# Side-chain swaps in an antibody Fv against D-alanine--poly(phosphoribitol) ligase subunit 2

The target is D-alanine--poly(phosphoribitol) ligase subunit 2 from a Lachnospiraceae bacterium.

Target sequence: MKKMKQVHLEDITRLLKEIQPLGNYEKDTPLYESGYVDSLTIFGRVLPELEKTYGIKVEPPELIPENFETPAAILKYLECKLS

Starting Fv, numbered sequentially along each chain: VH: QVQLQESGAELVRPGASVKLSCKASGYTSTSYLANWVKQRPGQGLEWIGNIYPSSGKTNYNQKFKDKATLTVDKSSNTAYIQLSSPTSEDSAVYYCTRIFLGHSYWGQGTTLTVSA VL: DIQLTQSPALMSASPGEKVTMTCSASSSVKEVYWYQQKPRSSPKPWIYLQSNLYSGVPARFSGSGSGTSYSLTISSMEAEDAATYYCQQSSRSSSTFGGGTKLELK

Structure prediction before any mutation:
């Protein structure tokens, strides 16, 4: 039986705040264009932490703005991966 | 999947302004950073500049600051490069690229020929 | 501005040989990318963020480096690997390409 991992927006914004404390993260904050995090930070810190925390693997074709552009996009992506 | 459709080859006279376009399809996101790259025949790649589609903010290679003007039309998801006062040194292939999370998508290139 | 120097400018290798080419930056950089280009073709993204292969890139390719020193390695040369390879550093406000390393099949 597969256990559903509950994901909340606040879990995602908290992670982002821990990684880059100077950012202001709301559900629709454009993470890359805002300048708070760069590609190296998203790929090297954000993605590995999501994979570890939620037991998922982010596949290369999934690295698109629809999945990672905003905290809300990440939330939706994680909900899809965990269902 | 992202597809980039660049405008067709151009032949222009010296001094005639030219504007090349690069339309993105498959995604409507403004998070894909738009870049332009120049390659003269038999030469390497030169970065011209970038434009952030959401804000319209531009950054230029100093070599191209007085030559190139980058714009974007968000409604059509199209990036543009305008070259002022073209000379034979502007004859090259111009590539547009779109970048997200270290991944880049490249257009096929637009050949610009500036006649003598 | 940051300058990237690729070495060697030209090299050749026989099938099966290990190939290593370098990209040296004039000052420390954070994001380095590699491209493969064959004649009459657009550059193809090959390696992103120092060491990550794009989808479809053969596993015999690898990238490494940090700071000012980066490299691309082919563990065992194949005929199809003959091409010109460019490195690129990128930041939010600027980017630079190296001059390229032309790799020929011996």
């Amino acid at each position: 039986m597969k256990k559903m991992k509950q994901v909340h927006l606040e879990d995602i914004t908290r992670l982002l705040k821990e990684i880059q404390p100077l950012g202001n993260y709301e559900k629709d904050t454009p993470l890359y264009e805002s300048g708070y995090v760069d590609s190296l930070t998203i790929f090297g810190r954000v993605l590995p932490e999501l994979e570890k925390t939620y037991g998922i693997k982010v596949e290369p074709p999934e690295l698109i703005p629809e999945n990672f552009e905003t905290p809300a996009a990440i939330l939706k992506y994680l909900e899809c991966k965990l269902s | 999947q992202v597809q980039l459709q660049e405008s067709g080859a151009e032949l222009v006279r010296p001094g005639a302004s030219v504007k090349l376009s690069c339309k993105a399809s498959g995604y409507t996101s403004t998070s894909y950073l738009a870049n332009w790259v120049k390659q003269r025949p038999g030469q390497g790649l030169e970065w011209i500049g970038n434009i952030y589609p959401s804000s319209g903010k531009t950054n230029y290679n100093q070599k191209f600051k007085d030559k190139a003007t980058l714009t974007v039309d968000k409604s059509s998801n199209t990036a543009y490069i305008q070259l002022s006062s073209p000379t034979s040194e502007d004859s090259a292939v111009y590539y547009c690229t779109r970048i997200f999370l270290g991944h880049s998508y490249w257009g096929q290139g637009t050949t610009l020929t500036v006649s003598a | 501005d940051i300058q990237l120097t690729q070495s060697p400018a030209l090299m050749s290798a026989s099938p099966g040989e290990k190939v290593t080419m370098t990209c040296s930056a004039s000052s420390s950089v954070k994001e380095v990318y590699w491209y493969q280009q064959k004649p009459r073709s657009s550059p193809k993204p090959w390696i992103y963020l120092q060491s990550n292969l794009y989808s479809g890139v053969p596993a015999r390719f690898s990238g490494s480096g940090s700071g000012t020193s980066y490299s691309l390695t082919i563990s065992s040369m194949e005929a199809e690997d003959a091409a010109t390879y460019y490195c690129q550093q990128s930041s939010r406000s600027s980017s630079t390409f190296g001059g390229g390393t032309k790799l020929e099949l011996k």

Every structure and binding effect described here is a computational prediction rather than a measurement.

## Trial 1: heavy S54R

The heavy S54R swap in CDR-H2 is predicted to be tolerated, with essentially no change. Ser54 hydrogen-bonds to target Glu33, whereas arginine simply rests against it. Offering this acidic residue a positive partner brings no evident reward, and the starting design remains the parent sequence.

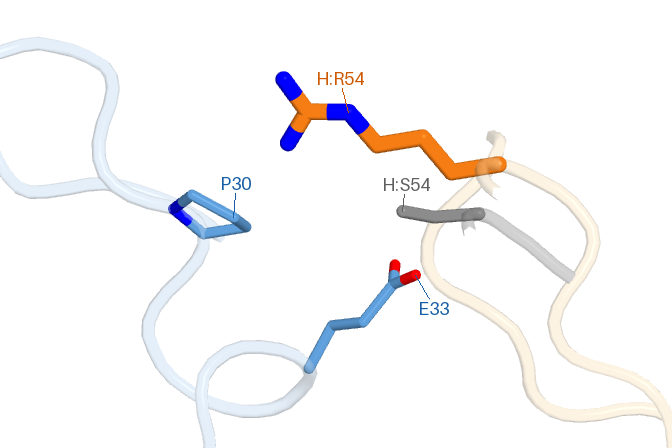
Heavy S54R, with the old side chain in gray, the new one in orange, and target Pro30 and Glu33 in blue. Throughout, dashed lines are the polar contacts of just the one model drawn; some don't hold up in repeat predictions, and the text doesn't count them.

## Trial 2: heavy L101W

With heavy L101W in CDR-H3, the Fv is predicted to bind far better. Leucine lies against target Ile42 alone. Tryptophan keeps that contact, reaches target Leu31, Tyr32, Val37, Asp38, Ser39, Leu63 and Phe68, and hydrogen-bonds to the Val37 backbone. The indole appears to fill a largely hydrophobic hollow, with its NH suited to anchoring it there. Neighboring heavy Phe100 also gains target Tyr32 and Leu63. The swap joins the parent sequence.

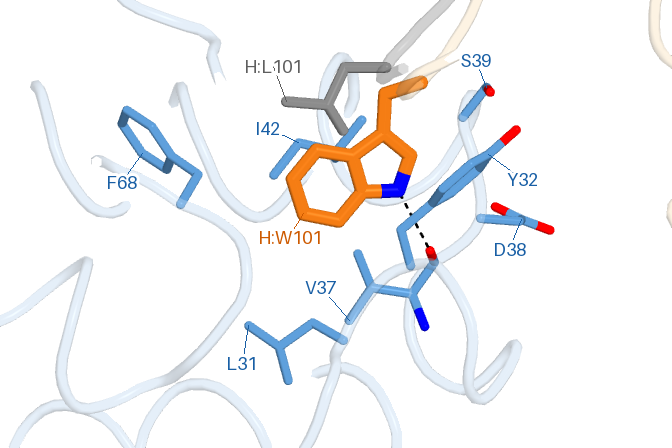
Heavy L101W among target Leu31, Tyr32, Val37, Asp38, Ser39, Ile42 and Phe68.

## Trial 3: heavy Y32R

Heavy Y32R in CDR-H1 underperforms the parent sequence in silico. Both side chains touch target Pro65, but an aromatic face probably suits the proline ring better than a flexible, charged chain does. Elsewhere, a backbone hydrogen bond between heavy Ser55 and target Glu33 disappears. Tyrosine stays.

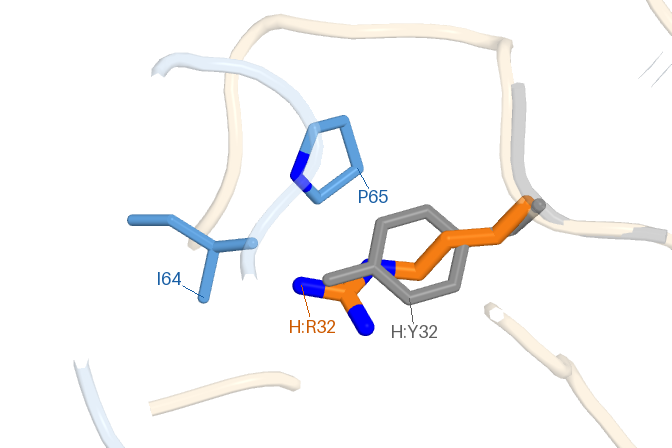
Heavy Y32R beside target Ile64 and Pro65.

## Trial 4: heavy F100V

Heavy F100V in CDR-H3 is predicted to be severely damaging. Phenylalanine spans target Tyr32, Leu63, Ile64 and Pro65, while valine reaches only Tyr32 and Pro65. Heavy Trp101 also loses target Leu31, and heavy Ser54 and Ser55 lose their backbone hydrogen bonds with target Glu33. Valine is hydrophobic but seems too short to bridge this surface, so phenylalanine is retained.

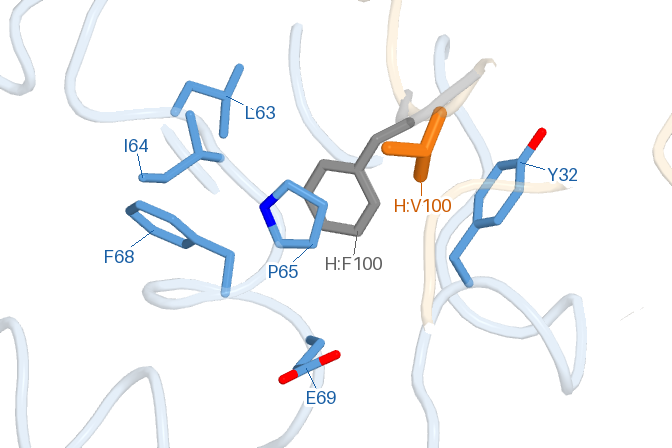
Heavy F100V with target Tyr32, Leu63, Ile64, Pro65, Phe68 and Glu69.

## Trial 5: heavy L33F

The heavy L33F variant, altered in CDR-H1, is predicted to bind much worse. Leucine only grazes target Tyr32, whereas phenylalanine presses against both Tyr32 and Glu33, and the backbone hydrogen bond between heavy Ser55 and target Glu33 is lost. The ring may crowd this target loop, although the contacts alone do not explain so large a penalty. Leucine stays.

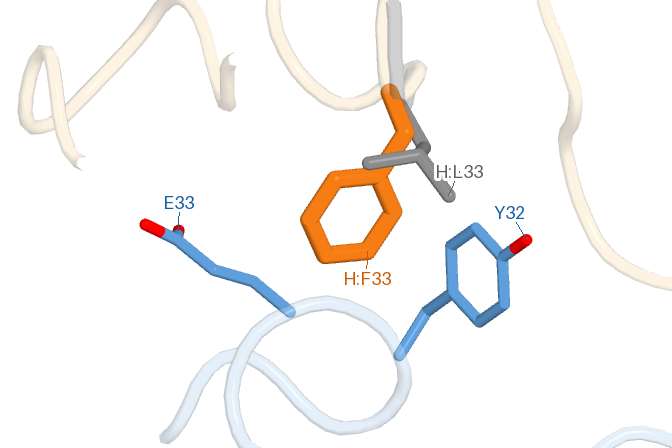
Heavy L33F next to target Tyr32 and Glu33.

## Trial 6: heavy S29E

Heavy S29E in CDR-H1 underperforms in silico and is set aside. Neither the serine of the parent sequence nor the glutamate holds a steady contact with the target. Light Glu31 is no longer close to the like charge of target Asp38, which should, if anything, help. The contacts leave this result unexplained.

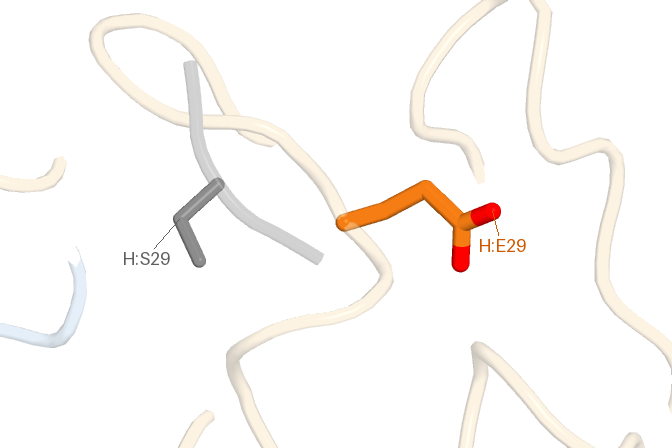
Heavy S29E, with the old binder laid onto the new pose and no target residue near enough to draw.

## Trial 7: heavy Y52N

The heavy Y52N swap in CDR-H2 is predicted to be highly damaging. Asparagine still touches target Glu33, as tyrosine does, but the backbone hydrogen bonds linking heavy Ser54 and Ser55 to that residue vanish. Light Arg92 also shifts its packing from target Gly35 to Tyr32. The broad ring may steady this loop in a way that a small amide cannot, and tyrosine is kept.

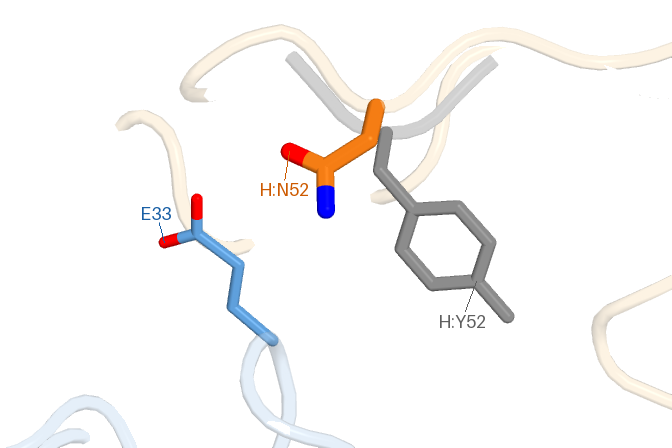
Heavy Y52N beside target Glu33.

## Trial 8: light E31I

Light E31I in CDR-L1 underperforms the parent sequence in silico by a wide margin. Glu31 sits near target Asp38, so removing its charge might be expected to relieve repulsion. The variant, however, cannot be placed reliably on the target, leaving no trustworthy contacts to explain the loss. Glutamate remains.

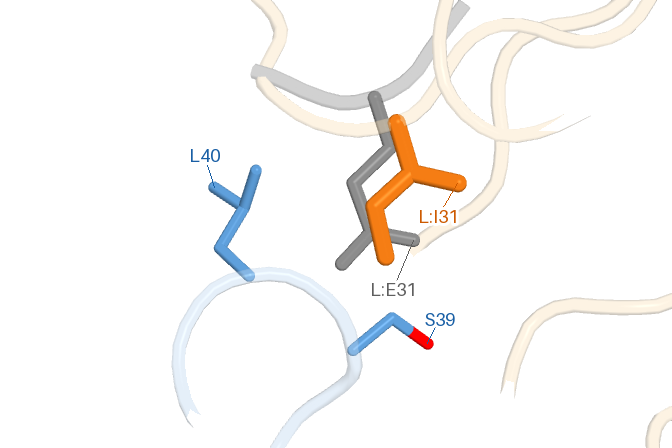
Light E31I, with the variant laid onto the earlier design's pose near target Ser39 and Leu40.

## Trial 9: heavy H103I

Heavy H103I in CDR-H3 is predicted to be advantageous. Histidine and isoleucine both lie against target Phe43, so the gain plausibly comes from giving that aromatic ring a fully nonpolar neighbor. It arrives despite the loss of the backbone hydrogen bond between heavy Ser55 and target Glu33, suggesting that this bond alone does not account for earlier setbacks. The swap is carried forward.

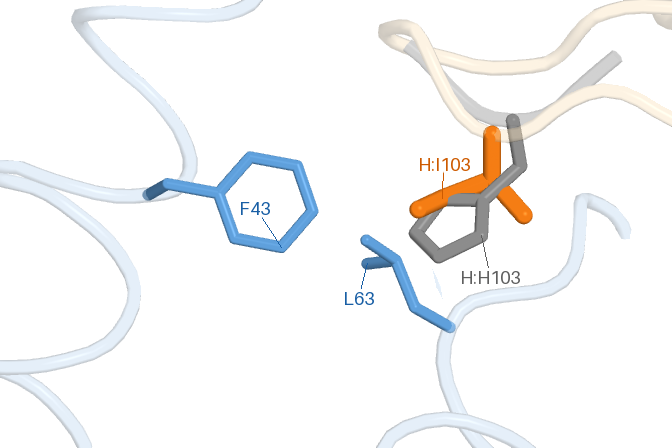
Heavy H103I with target Phe43 and Leu63.

## Trial 10: heavy Y52L

An Fv carrying heavy Y52L is predicted to bind worse than the parent sequence. Leucine preserves the contact with target Glu33, but light Arg92 loses target Gly35, as it does in the asparagine variant. Since both a polar and an aliphatic replacement fall short, the size or flat shape of tyrosine probably matters. Tyrosine again stays.

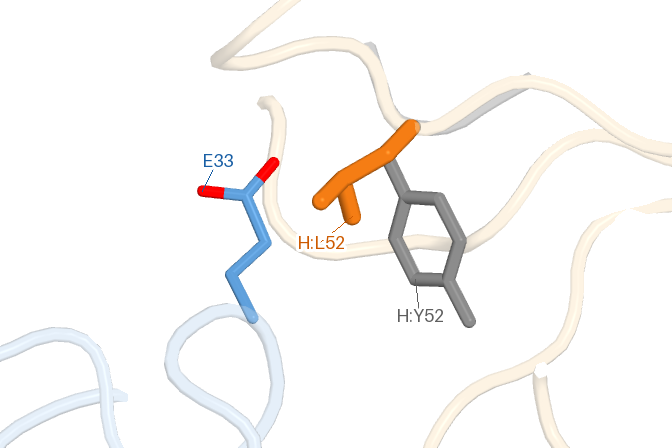
Heavy Y52L next to target Glu33.

## Trial 11: light R92L

Light R92L in CDR-L3 is predicted to be damaging. Arginine hydrogen-bonds to the backbone of target Tyr32 and Glu33 and rests on Gly35. Leucine, whose side chain cannot donate hydrogen bonds, only touches Tyr32, and heavy Ser54 loses its backbone bond with target Glu33 as well. The new packing apparently fails to repay these polar losses, and the swap is dropped.

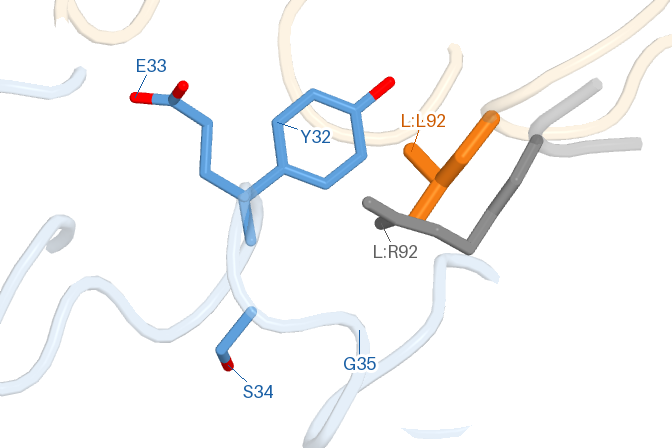
Light R92L alongside target Tyr32, Glu33, Ser34 and Gly35.

## Trial 12: heavy G102I

Heavy G102I in CDR-H3 outperforms the parent sequence in silico. Glycine's backbone hydrogen bond with target Ser39 gives way to isoleucine packing against target Phe43 and Leu63. Around it, heavy Ile103 gains target Ile64, light Leu49 gains target Leu40, and heavy Thr28 hydrogen-bonds to target Glu66. The added hydrophobic burial likely outweighs the losses, which include the contact of heavy Phe100 with target Phe68. This variant becomes the parent sequence.

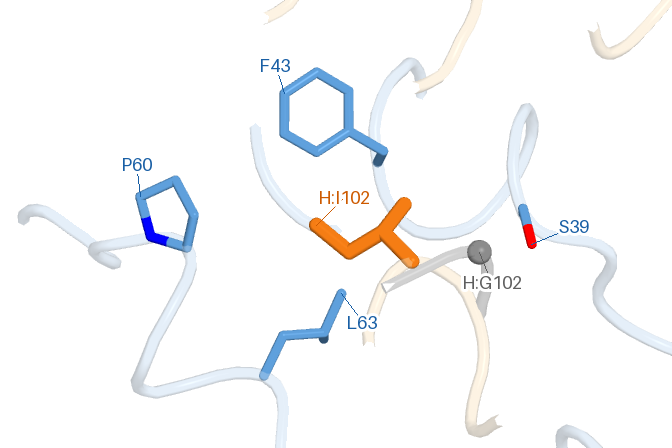
Heavy G102I among target Ser39, Phe43, Pro60 and Leu63.

## Trial 13: light R92L

Repeated on the updated parent sequence, light R92L is predicted to be tolerated, performing about equally. Arginine here touches target Gly35 and bonds to the backbone of Glu33 only, so there may be less to lose. Leucine again meets target Tyr32, while light Glu31 picks up target Ser39. The cost of a swap thus depends on its background. Arginine is retained.

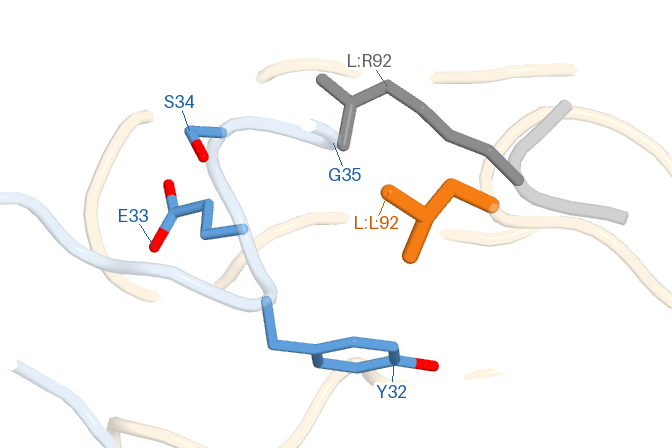
Light R92L with target Tyr32, Glu33, Ser34 and Gly35.

## Trial 14: light L49R

With light L49R in CDR-L2, the Fv is predicted to bind worse. Leucine covers target Ser39, Leu40 and Phe43, of which arginine keeps only Phe43. Heavy Trp101 also loses target Leu31, and heavy Ile102 loses target Leu63. A charged group seems ill suited to this mostly nonpolar helical face, even though hydrogen bonds form elsewhere. Leucine stays.

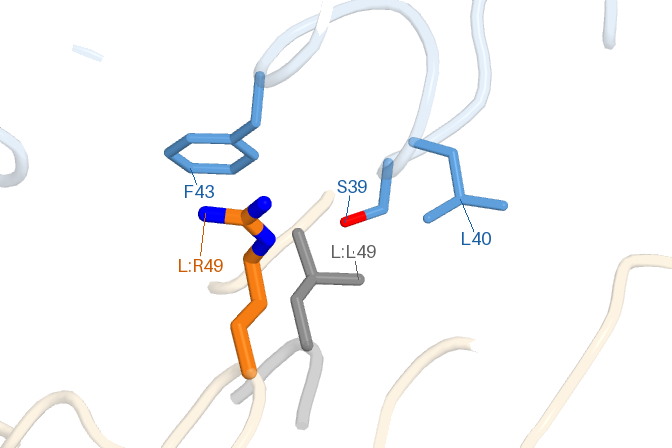
Light L49R beside target Ser39, Leu40 and Phe43.

## Trial 15: heavy F100I

Heavy F100I greatly underperforms in silico and is not adopted. Isoleucine holds target Tyr32 and Pro65 but gives up Leu63, Ile64 and Glu69. Heavy Trp101 loses target Leu31, and heavy Thr28 parts from target Glu66. The resemblance to the valine variant suggests that β-branched side chains lack the reach and flat surface this site needs.

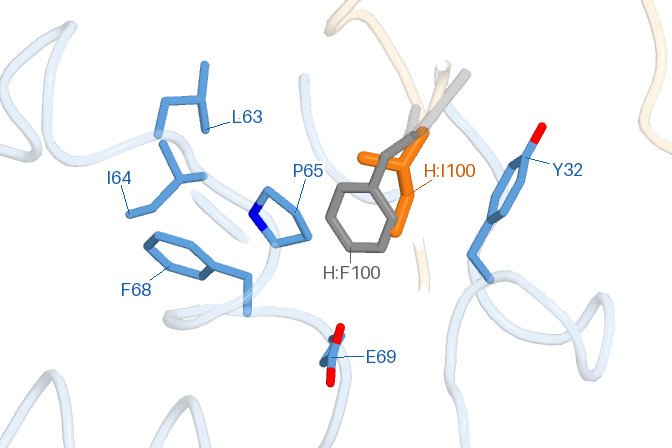
Heavy F100I with target Tyr32, Leu63, Ile64, Pro65, Phe68 and Glu69.

## The resulting design and what the target favors

The best design carries heavy L101W/G102I/H103I. It is predicted to bind far better than the starting Fv, and its interface is modelled with confidence.

Final sequence: VH: QVQLQESGAELVRPGASVKLSCKASGYTSTSYLANWVKQRPGQGLEWIGNIYPSSGKTNYNQKFKDKATLTVDKSSNTAYIQLSSPTSEDSAVYYCTRIFWIISYWGQGTTLTVSA VL: DIQLTQSPALMSASPGEKVTMTCSASSSVKEVYWYQQKPRSSPKPWIYLQSNLYSGVPARFSGSGSGTSYSLTISSMEAEDAATYYCQQSSRSSSTFGGGTKLELK

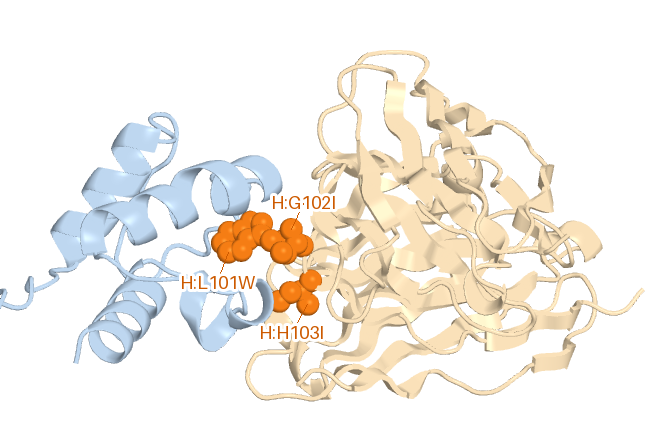
The whole final complex, with the target in pale blue, the binder in pale orange, and side chains that differ from the start as orange spheres.

The predictions favor an interface built around a hydrophobic CDR-H3. Heavy Trp101 brings the largest gain, combining broad packing with a hydrogen bond to the backbone of target Val37. Heavy position 100 favors phenylalanine, which bridges target Tyr32 and the stretch from Leu63 to Pro65. Isoleucines at heavy 102 and 103, together with light Leu49, cover the nonpolar surface formed by target Leu40, Phe43, Leu63 and Ile64.

Around this core, the predictions favor tyrosine at heavy 32 against target Pro65 and at heavy 52 against target Glu33. Heavy 54 accepts serine or arginine, and the advantage of a hydrogen-bonding arginine at light 92 depends on the background.

They disfavor smaller, nonaromatic side chains at heavy 52 and 100, a bulky ring at heavy 33, and arginine at heavy 32 or light 49. For reasons the contacts do not reveal, they also argue against glutamate at heavy 29 and against exchanging light Glu31 for isoleucine.